# Supplementary Note: Sequence Changes in a Nanobody Against a RelE Family Toxin

The target is a type II toxin-antitoxin system RelE family toxin from Dolichospermum.

Target sequence: MNEGKQYKLKIKKSARKELLKLQPKFFKQVMSKIITLLDNPQPQDYKSLKGCPDLYRVDQGEFRIIYTIQEEEIEIFRVGKRNDDEVYENL

Starting nanobody, numbered sequentially from its first residue: QVQLQESGGGLEQPGGSLRLSCATSGVDFDDSLIGWYRQAPGKQRELVATFLPSGRKKYADFVEGRFTISRDNAKNTVYLQMNGLRPEDTAVYYCHAARFLLSTGGTYDYWGQGTQVTVSS

Predicted complex (target, then binder):
Amino acid sequence: MNEGKQYKLKIKKSARKELLKLQPKFFKQVMSKIITLLDNPQPQDYKSLKGCPDLYRVDQGEFRIIYTIQEEEIEIFRVGKRNDDEVYENL
Amino acid sequence: QVQLQESGGGLEQPGGSLRLSCATSGVDFDDSLIGWYRQAPGKQRELVATFLPSGRKKYADFVEGRFTISRDNAKNTVYLQMNGLRPEDTAVYYCHAARFLLSTGGTYDYWGQGTQVTVSS
Repeated sequence: MNEGKQYKLKIKKSARKELLKLQPKFFKQVMSKIITLLDNPQPQDYKSLKGCPDLYRVDQGEFRIIYTIQEEEIEIFRVGKRNDDEVYENL
Repeated sequence: QVQLQESGGGLEQPGGSLRLSCATSGVDFDDSLIGWYRQAPGKQRELVATFLPSGRKKYADFVEGRFTISRDNAKNTVYLQMNGLRPEDTAVYYCHAARFLLSTGGTYDYWGQGTQVTVSS
């Protein structure tokens, strides 16, 4: 976490809806990954988003989590399977 | 469909001010990056200022407190107030929006046509 910072967690309303659609097994796995971001916002598997300052992604199994790090807050913007919405949005 | 239309550019003297506007449609300010880039002749396009989807603002270092990004959600409009203009601020200023992509882990970017800002030397 911790260059002396305490991170707060925010989950955007649309991301909360995406999380609540997950089957319980996947919800547990994905939420566990999100919680570890509070201890380490840039884990070894993170990637920066191209063209988007301070936006990041991490994966948990088939699921991708898109988030930002803002000073002392982590905010989750998207959660979903890597190919669910992206094919439709790229068309 | 996303549409971005800039206005407010023009010619100004050093130390002067301009206010750029970007009328948007199809952009959800809560789910997108929305902000401003610029491109001077012979240079690469560079970030000036942006809203993160959370509403937080981010500025490039060269702004040095001279520019302020703001938005009017009811009018779907984002603004760039430019004060203390310098000749090196001469560039085409572009409105930019970006959506998050799950498949690539990146963004899909939308650009306006740009508005010219010229600061006399």

Nobody has measured binding here; every structure and every effect described below is the output of a structure prediction model.

## CDR1 and CDR3 around Cys52

The first variant, D31H + T107S, changes one residue in CDR1 and one in CDR3. Its predicted binding is essentially unchanged, so neither mutation is carried forward; only a variant that scores above the parent sequence replaces it. In the parent sequence, the binder's Asp31 lies against Lys12 of the target and its Thr107 against the target's Cys52. In the variant, His31 hydrogen-bonds to Glu18 and rests on Arg78, while Ser107 hydrogen-bonds to Lys50 through both its backbone and its side chain. The binder's Ser103 loses its backbone hydrogen bond to the target's Arg64. Gains and losses may roughly cancel.

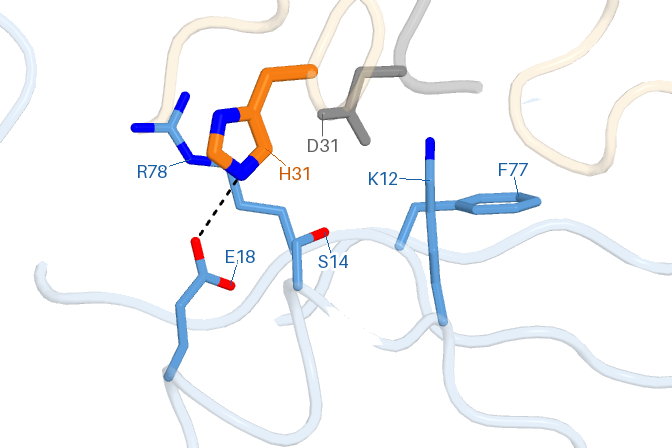
Close-up of D31H, with the old side chain in gray, the new one in orange and the target's Lys12, Ser14, Glu18, Phe77 and Arg78 in blue. The close-ups each come from a single predicted structure, whose polar contacts are dashed; the description keeps to bonds found in a majority of the models.

L33D + S103A pairs a CDR1 mutation with one in CDR3. This variant is a poorer predicted binder, and the parent sequence stands. Leu33 sits against the target's Cys52 and Leu55, while Ser103 uses its backbone to hydrogen-bond with Arg64 and Arg82. The model gives no trustworthy placement for the variant, so its new contacts cannot be read. A charged aspartate is a poor match for the apolar contact Leu33 makes, which may contribute, but the two mutations are not separated.

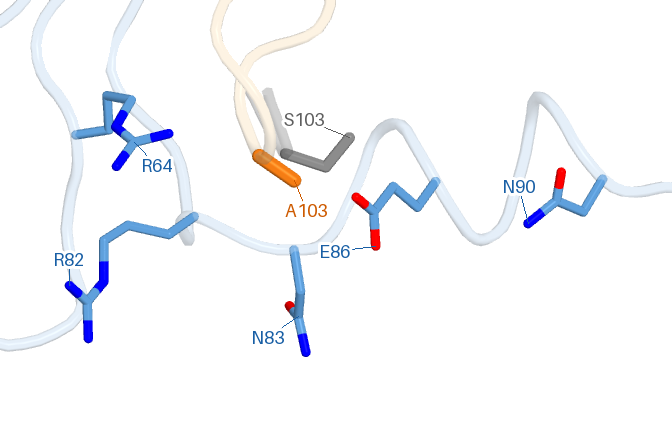
Close-up of S103A beside the target's Arg64, Arg82, Asn83, Glu86 and Asn90.

In L101N + T107E, both mutations fall in CDR3. Predicted binding is reduced, and neither is kept. The binder's Leu101 only grazes Ile66 of the target, whereas Thr107 rests against Cys52. No dependable pose emerges for the variant. Glutamate is larger than threonine and charged, so it may fit poorly beside Cys52; the contribution of Asn101 remains unknown.

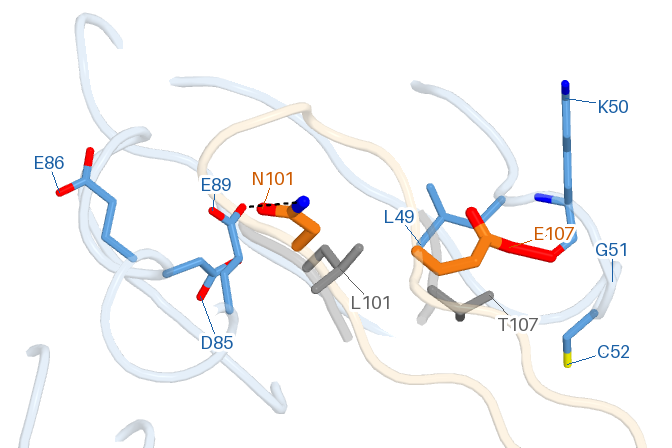
Close-up of L101N and T107E near the target's Leu49, Lys50, Gly51, Cys52, Asp85, Glu86 and Glu89.

## CDR2 and the Turn of CDR3

L52I + S54P + T104D alters two CDR2 positions and one in CDR3. The variant scores below the parent sequence, which is retained. Leu52 of the binder leans on the target's Gln70, Ser54 lightly meets Gln70, Glu75 and Phe77, and Thr104 comes near Arg57 and Arg64. The prediction does not settle on a pose once all three are changed. An aspartate near two arginines looks favorable by charge alone, so the contacts do not explain this result.

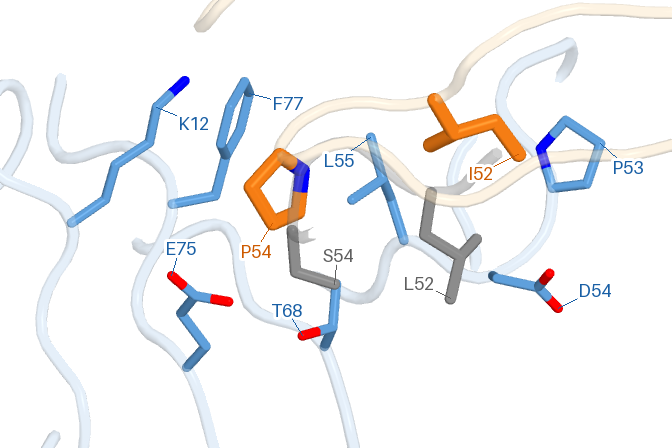
Close-up of L52I and S54P with the target's Lys12, Pro53, Asp54, Leu55, Thr68, Glu75 and Phe77.

T104F + G106I puts larger apolar residues at two CDR3 positions. It is expected to reduce affinity, and the parent sequence is unchanged. Thr104 has only light contact with the target's Arg57 and Arg64, and Gly106 with Leu49. Where the new side chains would go is uncertain, as the model is not confident of the complex. The added bulk may be hard to fit at these close-lying points, though either mutation could be responsible.

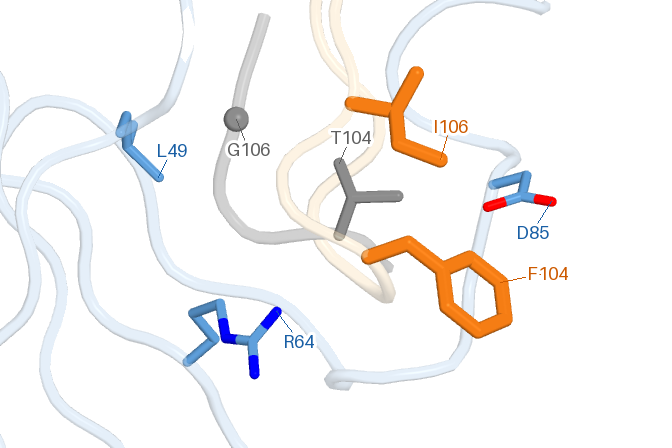
Close-up of T104F and G106I with the target's Leu49, Arg64 and Asp85.

## The CDR3 Loop beside Arg64 and Arg78

L102N + S103Y + T107D changes three CDR3 residues. The result is a poorer predicted binder, and none of the three is adopted. The binder's Leu102 is a central contact: it lies against Arg64, Ile66, Arg78, Gly80 and Arg82 of the target, and its backbone hydrogen-bonds to Arg64. Ser103 adds backbone hydrogen bonds to Arg64 and Arg82, and Thr107 touches Cys52. The variant has no reliable pose. Asparagine gives up the apolar surface of Leu102, a plausible part of the loss, but the other two mutations may matter as much.

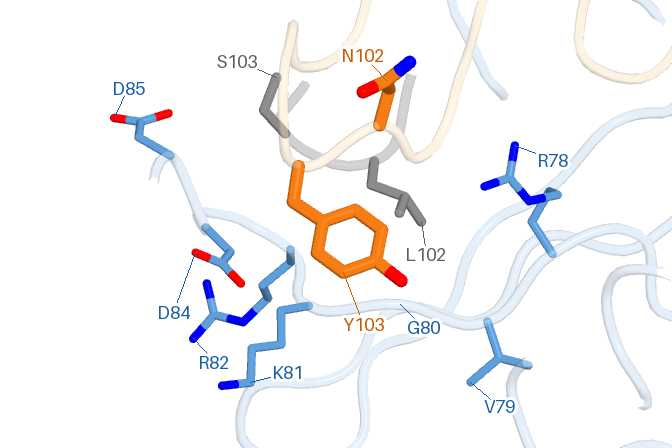
Close-up of L102N and S103Y with the target's Arg78, Val79, Gly80, Lys81, Arg82, Asp84 and Asp85.

L102W + G106I + T107I also works entirely within CDR3. Predicted binding is reduced, so the parent sequence keeps Leu102, Gly106 and Thr107. These residues respectively span the strand surface around Ile66 and Arg78, skim Leu49, and sit on Cys52, all on the target. All three replacements are apolar and larger than the originals, so the loop may lack room for them at once. With no confident placement to inspect, that remains a guess, and no single mutation can be blamed.

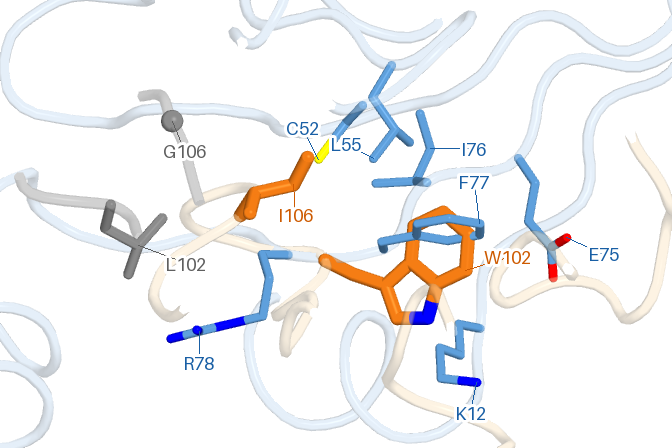
L102W and G106I, with the variant laid onto the parent's pose, near the target's Lys12, Cys52, Leu55, Glu75, Ile76, Phe77 and Arg78.

A98T + F100H + L102R changes three more CDR3 side chains. This variant scores below the parent sequence and is set aside. Ala98 has no lasting contact with the target. Phe100, by contrast, covers Leu49, Leu55, Ile66, Phe77 and Arg78, while Leu102 covers the neighboring strand surface. The model cannot place the variant with confidence. Arg102 would bring positive charge toward the target's Arg64, Arg78 and Arg82, so repulsion is a likely factor, although the loss of Phe100 could weigh equally.

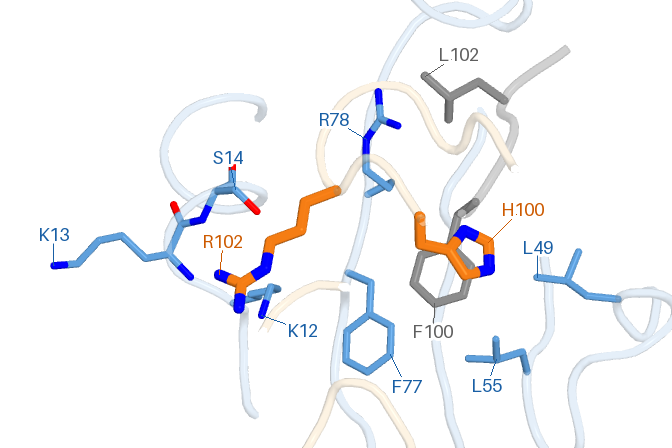
F100H and L102R, with the variant laid onto the parent's pose, near the target's Lys12, Lys13, Ser14, Leu49, Leu55, Phe77 and Arg78.

## CDR1, CDR2 and the Middle of CDR3

L33D + L102F combines a CDR1 mutation with one in CDR3. It is a poorer predicted binder, and neither mutation enters the parent sequence. Leu33 contacts the target's Cys52 and Leu55; Leu102 contacts Arg64, Ile66, Arg78, Gly80 and Arg82. Again the pose is too uncertain to interpret. Phenylalanine preserves apolar character at 102, whereas aspartate removes it at 33, which makes L33D the likelier problem, though this pairing does not prove it.

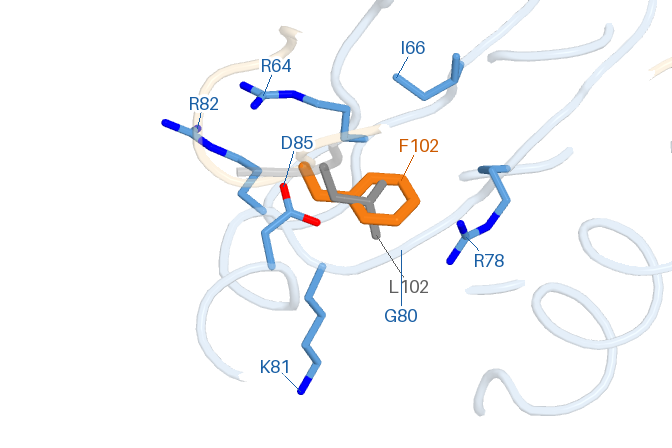
Close-up of L102F with the target's Arg64, Ile66, Arg78, Gly80, Lys81, Arg82 and Asp85.

P53Q + S54Y + L101K touches two CDR2 residues and one in CDR3. Its predicted binding is reduced, and the parent sequence remains in place. Pro53 of the binder rests on the target's Phe77, Ser54 has slight contact with Gln70, Glu75 and Phe77, and Leu101 just reaches Ile66. No well-defined complex is predicted for the variant. Polar glutamine may suit the face of Phe77 less well than proline, but the three effects cannot be told apart.

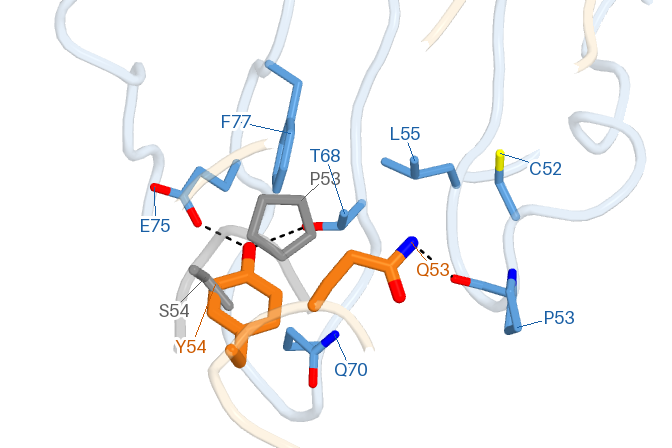
Close-up of P53Q and S54Y with the target's Cys52, Pro53, Leu55, Thr68, Gln70, Glu75 and Phe77.

L33G + T50N + L101W places one mutation in each CDR. The model expects it to reduce affinity, and all three original residues stay. Leu33 lies on the target's Cys52 and Leu55, Thr50 has no steady contact, and Leu101 only skims Ile66. The variant's pose is not trustworthy. Glycine has no side chain to cover Cys52 and Leu55, which may account for some of the loss; the effect of Trp101 cannot be isolated.

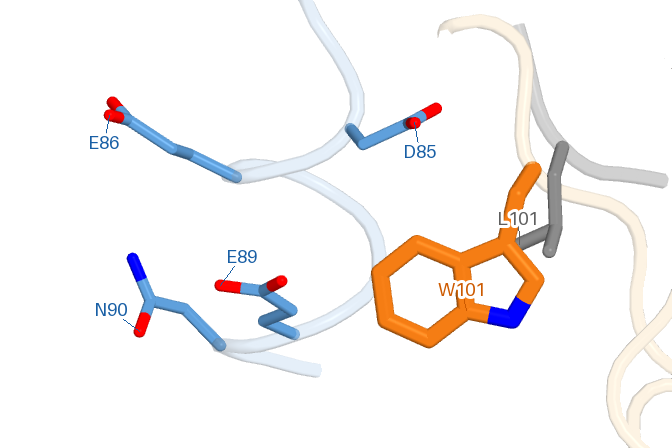
Close-up of L101W with the target's Asp85, Glu86, Glu89 and Asn90.

D31E + T107V returns to CDR1 and the far end of CDR3. Predicted binding is about the same, so the parent sequence does not change. Glu31 gains a salt bridge with the target's Lys12 and a hydrogen bond to Ser14, where Asp31 merely rested against Lys12. Val107 keeps the contact with Cys52 that Thr107 makes. Meanwhile, the binder's Arg56 comes close to the like-charged Lys10 of the target, which may offset some of the gain at position 31.

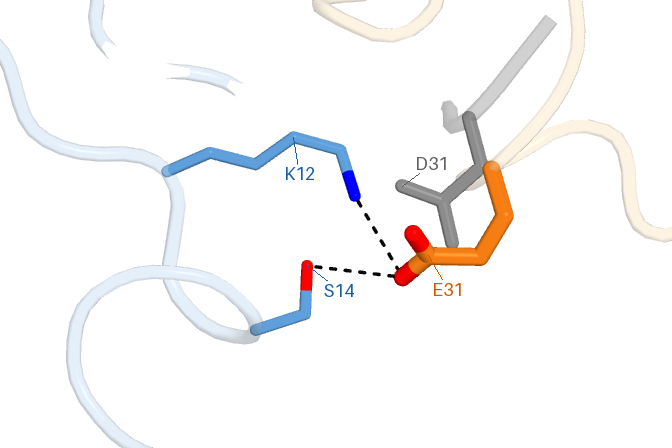
Close-up of D31E with the target's Lys12 and Ser14.

R56P + A98L + G106S changes one CDR2 residue and two in CDR3. This variant scores below the parent sequence, and none of its mutations is kept. Arg56 extends along the target's Gln70, Ala98 makes no stable contact, and Gly106 brushes Leu49. The model offers no firm pose for the replacement set. Proline is shorter and cannot supply arginine's long polar side chain, so lost contact with Gln70 is one possible cause among three changes.

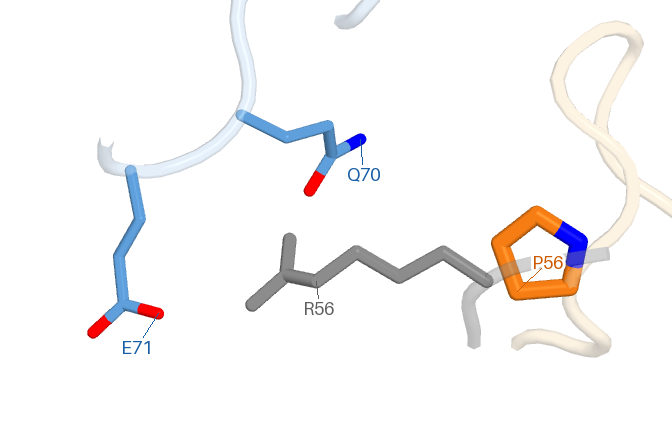
Close-up of R56P with the target's Gln70 and Glu71.

## CDR1, CDR2 and CDR3 across Phe77

P53F + L102F + G105Q alters one CDR2 position and two in CDR3. It is a far better predicted binder, and all three mutations are carried into the new parent sequence. Pro53 touched only the target's Phe77; Phe53 lies against Phe77, Cys52 and Leu55, and its backbone hydrogen-bonds to Asp54. Phe102 covers Arg64, Ile66, Arg78, Val79 and Gly80, with a backbone hydrogen bond to Glu86 in place of the one Leu102 made to Arg64. Gln105 hydrogen-bonds to Arg57 and rests on Arg64, where Gly105 had only slight contacts.

The whole pose shifts as well. The binder's Ser54 now hydrogen-bonds to the target's Asp54 through both backbone and side chain, and it touches Thr68. In exchange, Lys58 loses its contact with Pro53, and Ser103 loses its backbone hydrogen bonds to Arg64 and Arg82. The two aromatic side chains probably help by covering more apolar surface, but the three mutations arrive together and share the credit.

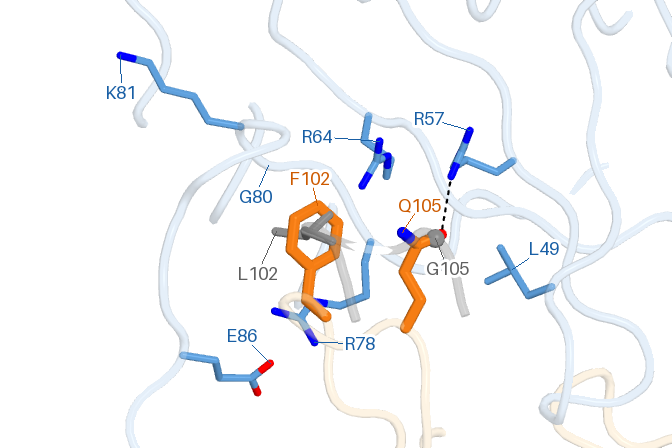
Close-up of L102F and G105Q with the target's Leu49, Arg57, Arg64, Arg78, Gly80, Lys81 and Glu86.

D31H + L33M changes two CDR1 residues. Predicted binding is improved, and both mutations join the parent sequence. In the shifted pose, Asp31 has only light contact with the target's Lys12, Ser14 and Phe77; His31 hydrogen-bonds to Ser14 and lies against Phe77 and Arg78. Leu33 grazes Pro53, and Met33 makes that contact firmer. The binder's Phe102 also gains contact with Glu86. Histidine's aromatic ring may suit Phe77 better than a charged aspartate does, but the contribution of each mutation is not resolved.

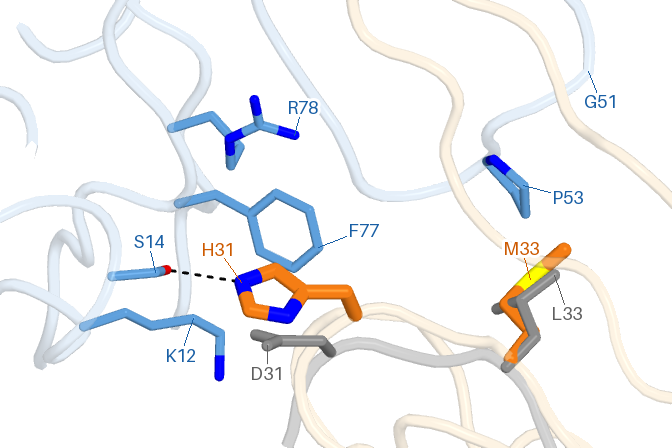
Close-up of D31H and L33M with the target's Lys12, Ser14, Gly51, Pro53, Phe77 and Arg78.

F102K + Y110E alters two CDR3 residues. It is a far poorer predicted binder, and Phe102 and Tyr110 remain. Phe102 lies across the target's Arg64, Ile66, Arg78, Val79, Gly80 and Glu86, while the side chain of Tyr110 hydrogen-bonds to the backbone of Leu91. The variant loses any confident pose. Lysine replaces an aromatic ring with positive charge beside two arginines, a likely contributor to the large drop, though Y110E may add to it.

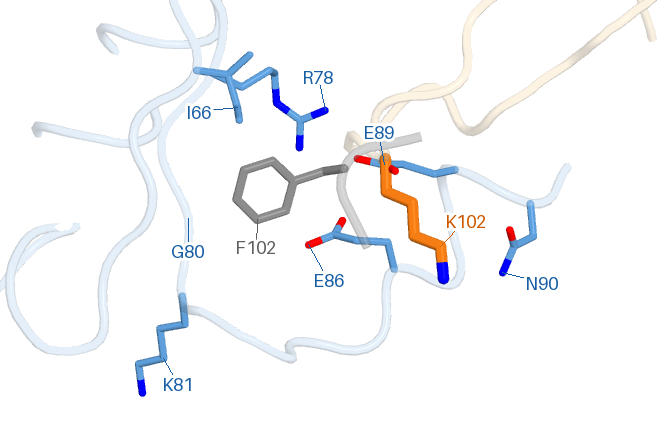
F102K, with the variant laid onto the parent's pose, near the target's Ile66, Arg78, Gly80, Lys81, Glu86, Glu89 and Asn90.

## CDR2 and CDR3 at the Lys50 to Asp54 Loop

T107S + Y108E changes two neighboring residues in CDR3. The variant is a better predicted binder, and both mutations are carried forward. Thr107 has slight contact with the target's Gly51 and Cys52; Ser107 settles against Gly51 and forms a backbone-to-backbone hydrogen bond with Lys50. Residue 108 has no steady target contact before or after, so the interface does not show what Y108E contributes. Elsewhere, the binder's His31 gains contact with Lys12, while Phe100 loses Cys52 and Gln105 loses Leu49. The smaller serine may let the loop sit closer to Lys50.

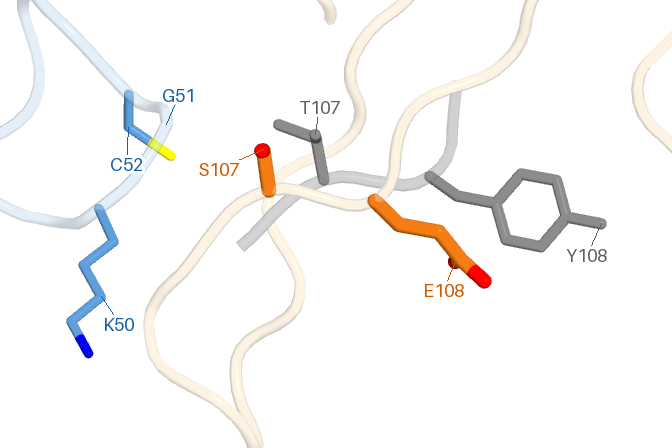
Close-up of T107S and Y108E with the target's Lys50, Gly51 and Cys52.

S54D + R56K alters two CDR2 residues. Predicted affinity is much reduced, and the parent sequence keeps Ser54 and Arg56. Ser54 of the binder hydrogen-bonds to the target's Asp54 through backbone and side chain, and it also touches Thr68 and Gln70. The binder's new Asp54 retains the backbone bond and contact with Thr68, and hydrogen-bonds to Gln70, but it sets one negative charge close to another at the target's Asp54. Lys56 keeps only a trace of Arg56's contact with Gln70. Charge repulsion is the plainest explanation, with a possible share from R56K.

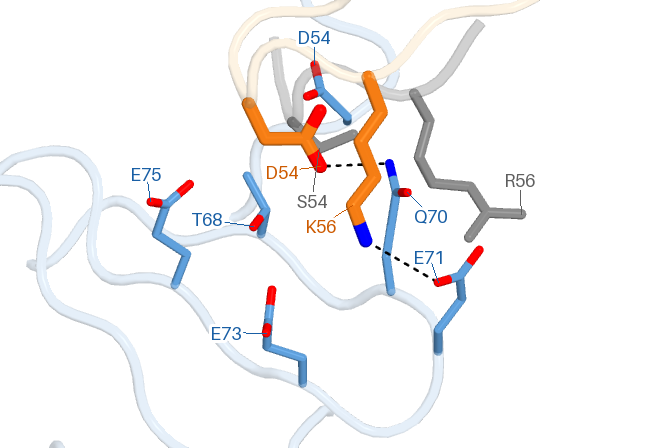
Close-up of S54D and R56K with the target's Asp54, Thr68, Gln70, Glu71, Glu73 and Glu75.

The overall best design is therefore the parent sequence that carries D31H, L33M, P53F, L102F, G105Q, T107S and Y108E. It is predicted to bind far better than the starting nanobody, with a confident interface.

Final nanobody sequence: QVQLQESGGGLEQPGGSLRLSCATSGVDFDHSMIGWYRQAPGKQRELVATFLFSGRKKYADFVEGRFTISRDNAKNTVYLQMNGLRPEDTAVYYCHAARFLFSTQGSEDYWGQGTQVTVSS

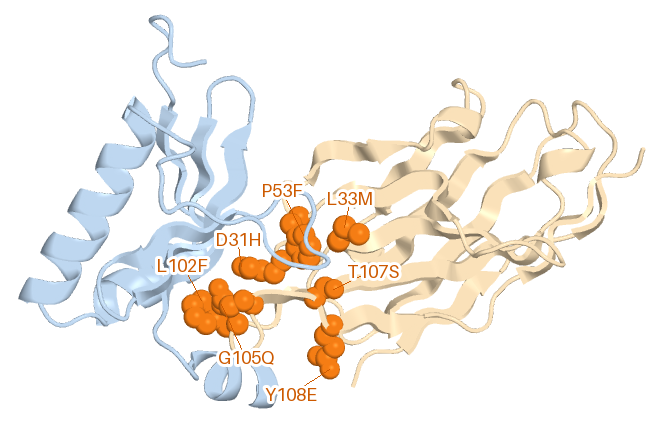
The whole final complex, with the target in pale blue, the binder in pale orange and the side chains that differ from the start shown as orange spheres.

## What This Target Wants from a Binder

The predictions favor an apolar core made by binder positions 53, 100 and 102, set against the target's Leu55, Ile66, Phe77 and the flank of Arg78. Phenylalanine occupies all three in the best design. At 102, asparagine, arginine, lysine and tryptophan appear only in variants that score lower, always with other mutations; added positive charge near the target's arginines looks especially unwise. Phenylalanine at 102 is not sufficient by itself, since it also appears in a losing pair with L33D.

Position 33 favors an apolar side chain, leucine or methionine; aspartate and glycine occur only in poorer variants. Position 31 is more tolerant, with aspartate, glutamate and histidine all compatible with a confident pose, and histidine present in the best design.

At position 54, a small serine that can hydrogen-bond to the target's Asp54 is favored, and negative charge is best avoided. Arginine is the safest choice at 56, though its replacements were never tested alone. Glutamine at 105 offers a polar partner for Arg57. Position 107 accepts threonine, serine or valine, while aspartate, glutamate and isoleucine appear only in losing combinations.

Changes at 101, 103, 104 and 106 all accompany reduced predicted binding, but none is isolated. Keeping the original residues there is the cautious reading, not a proven rule.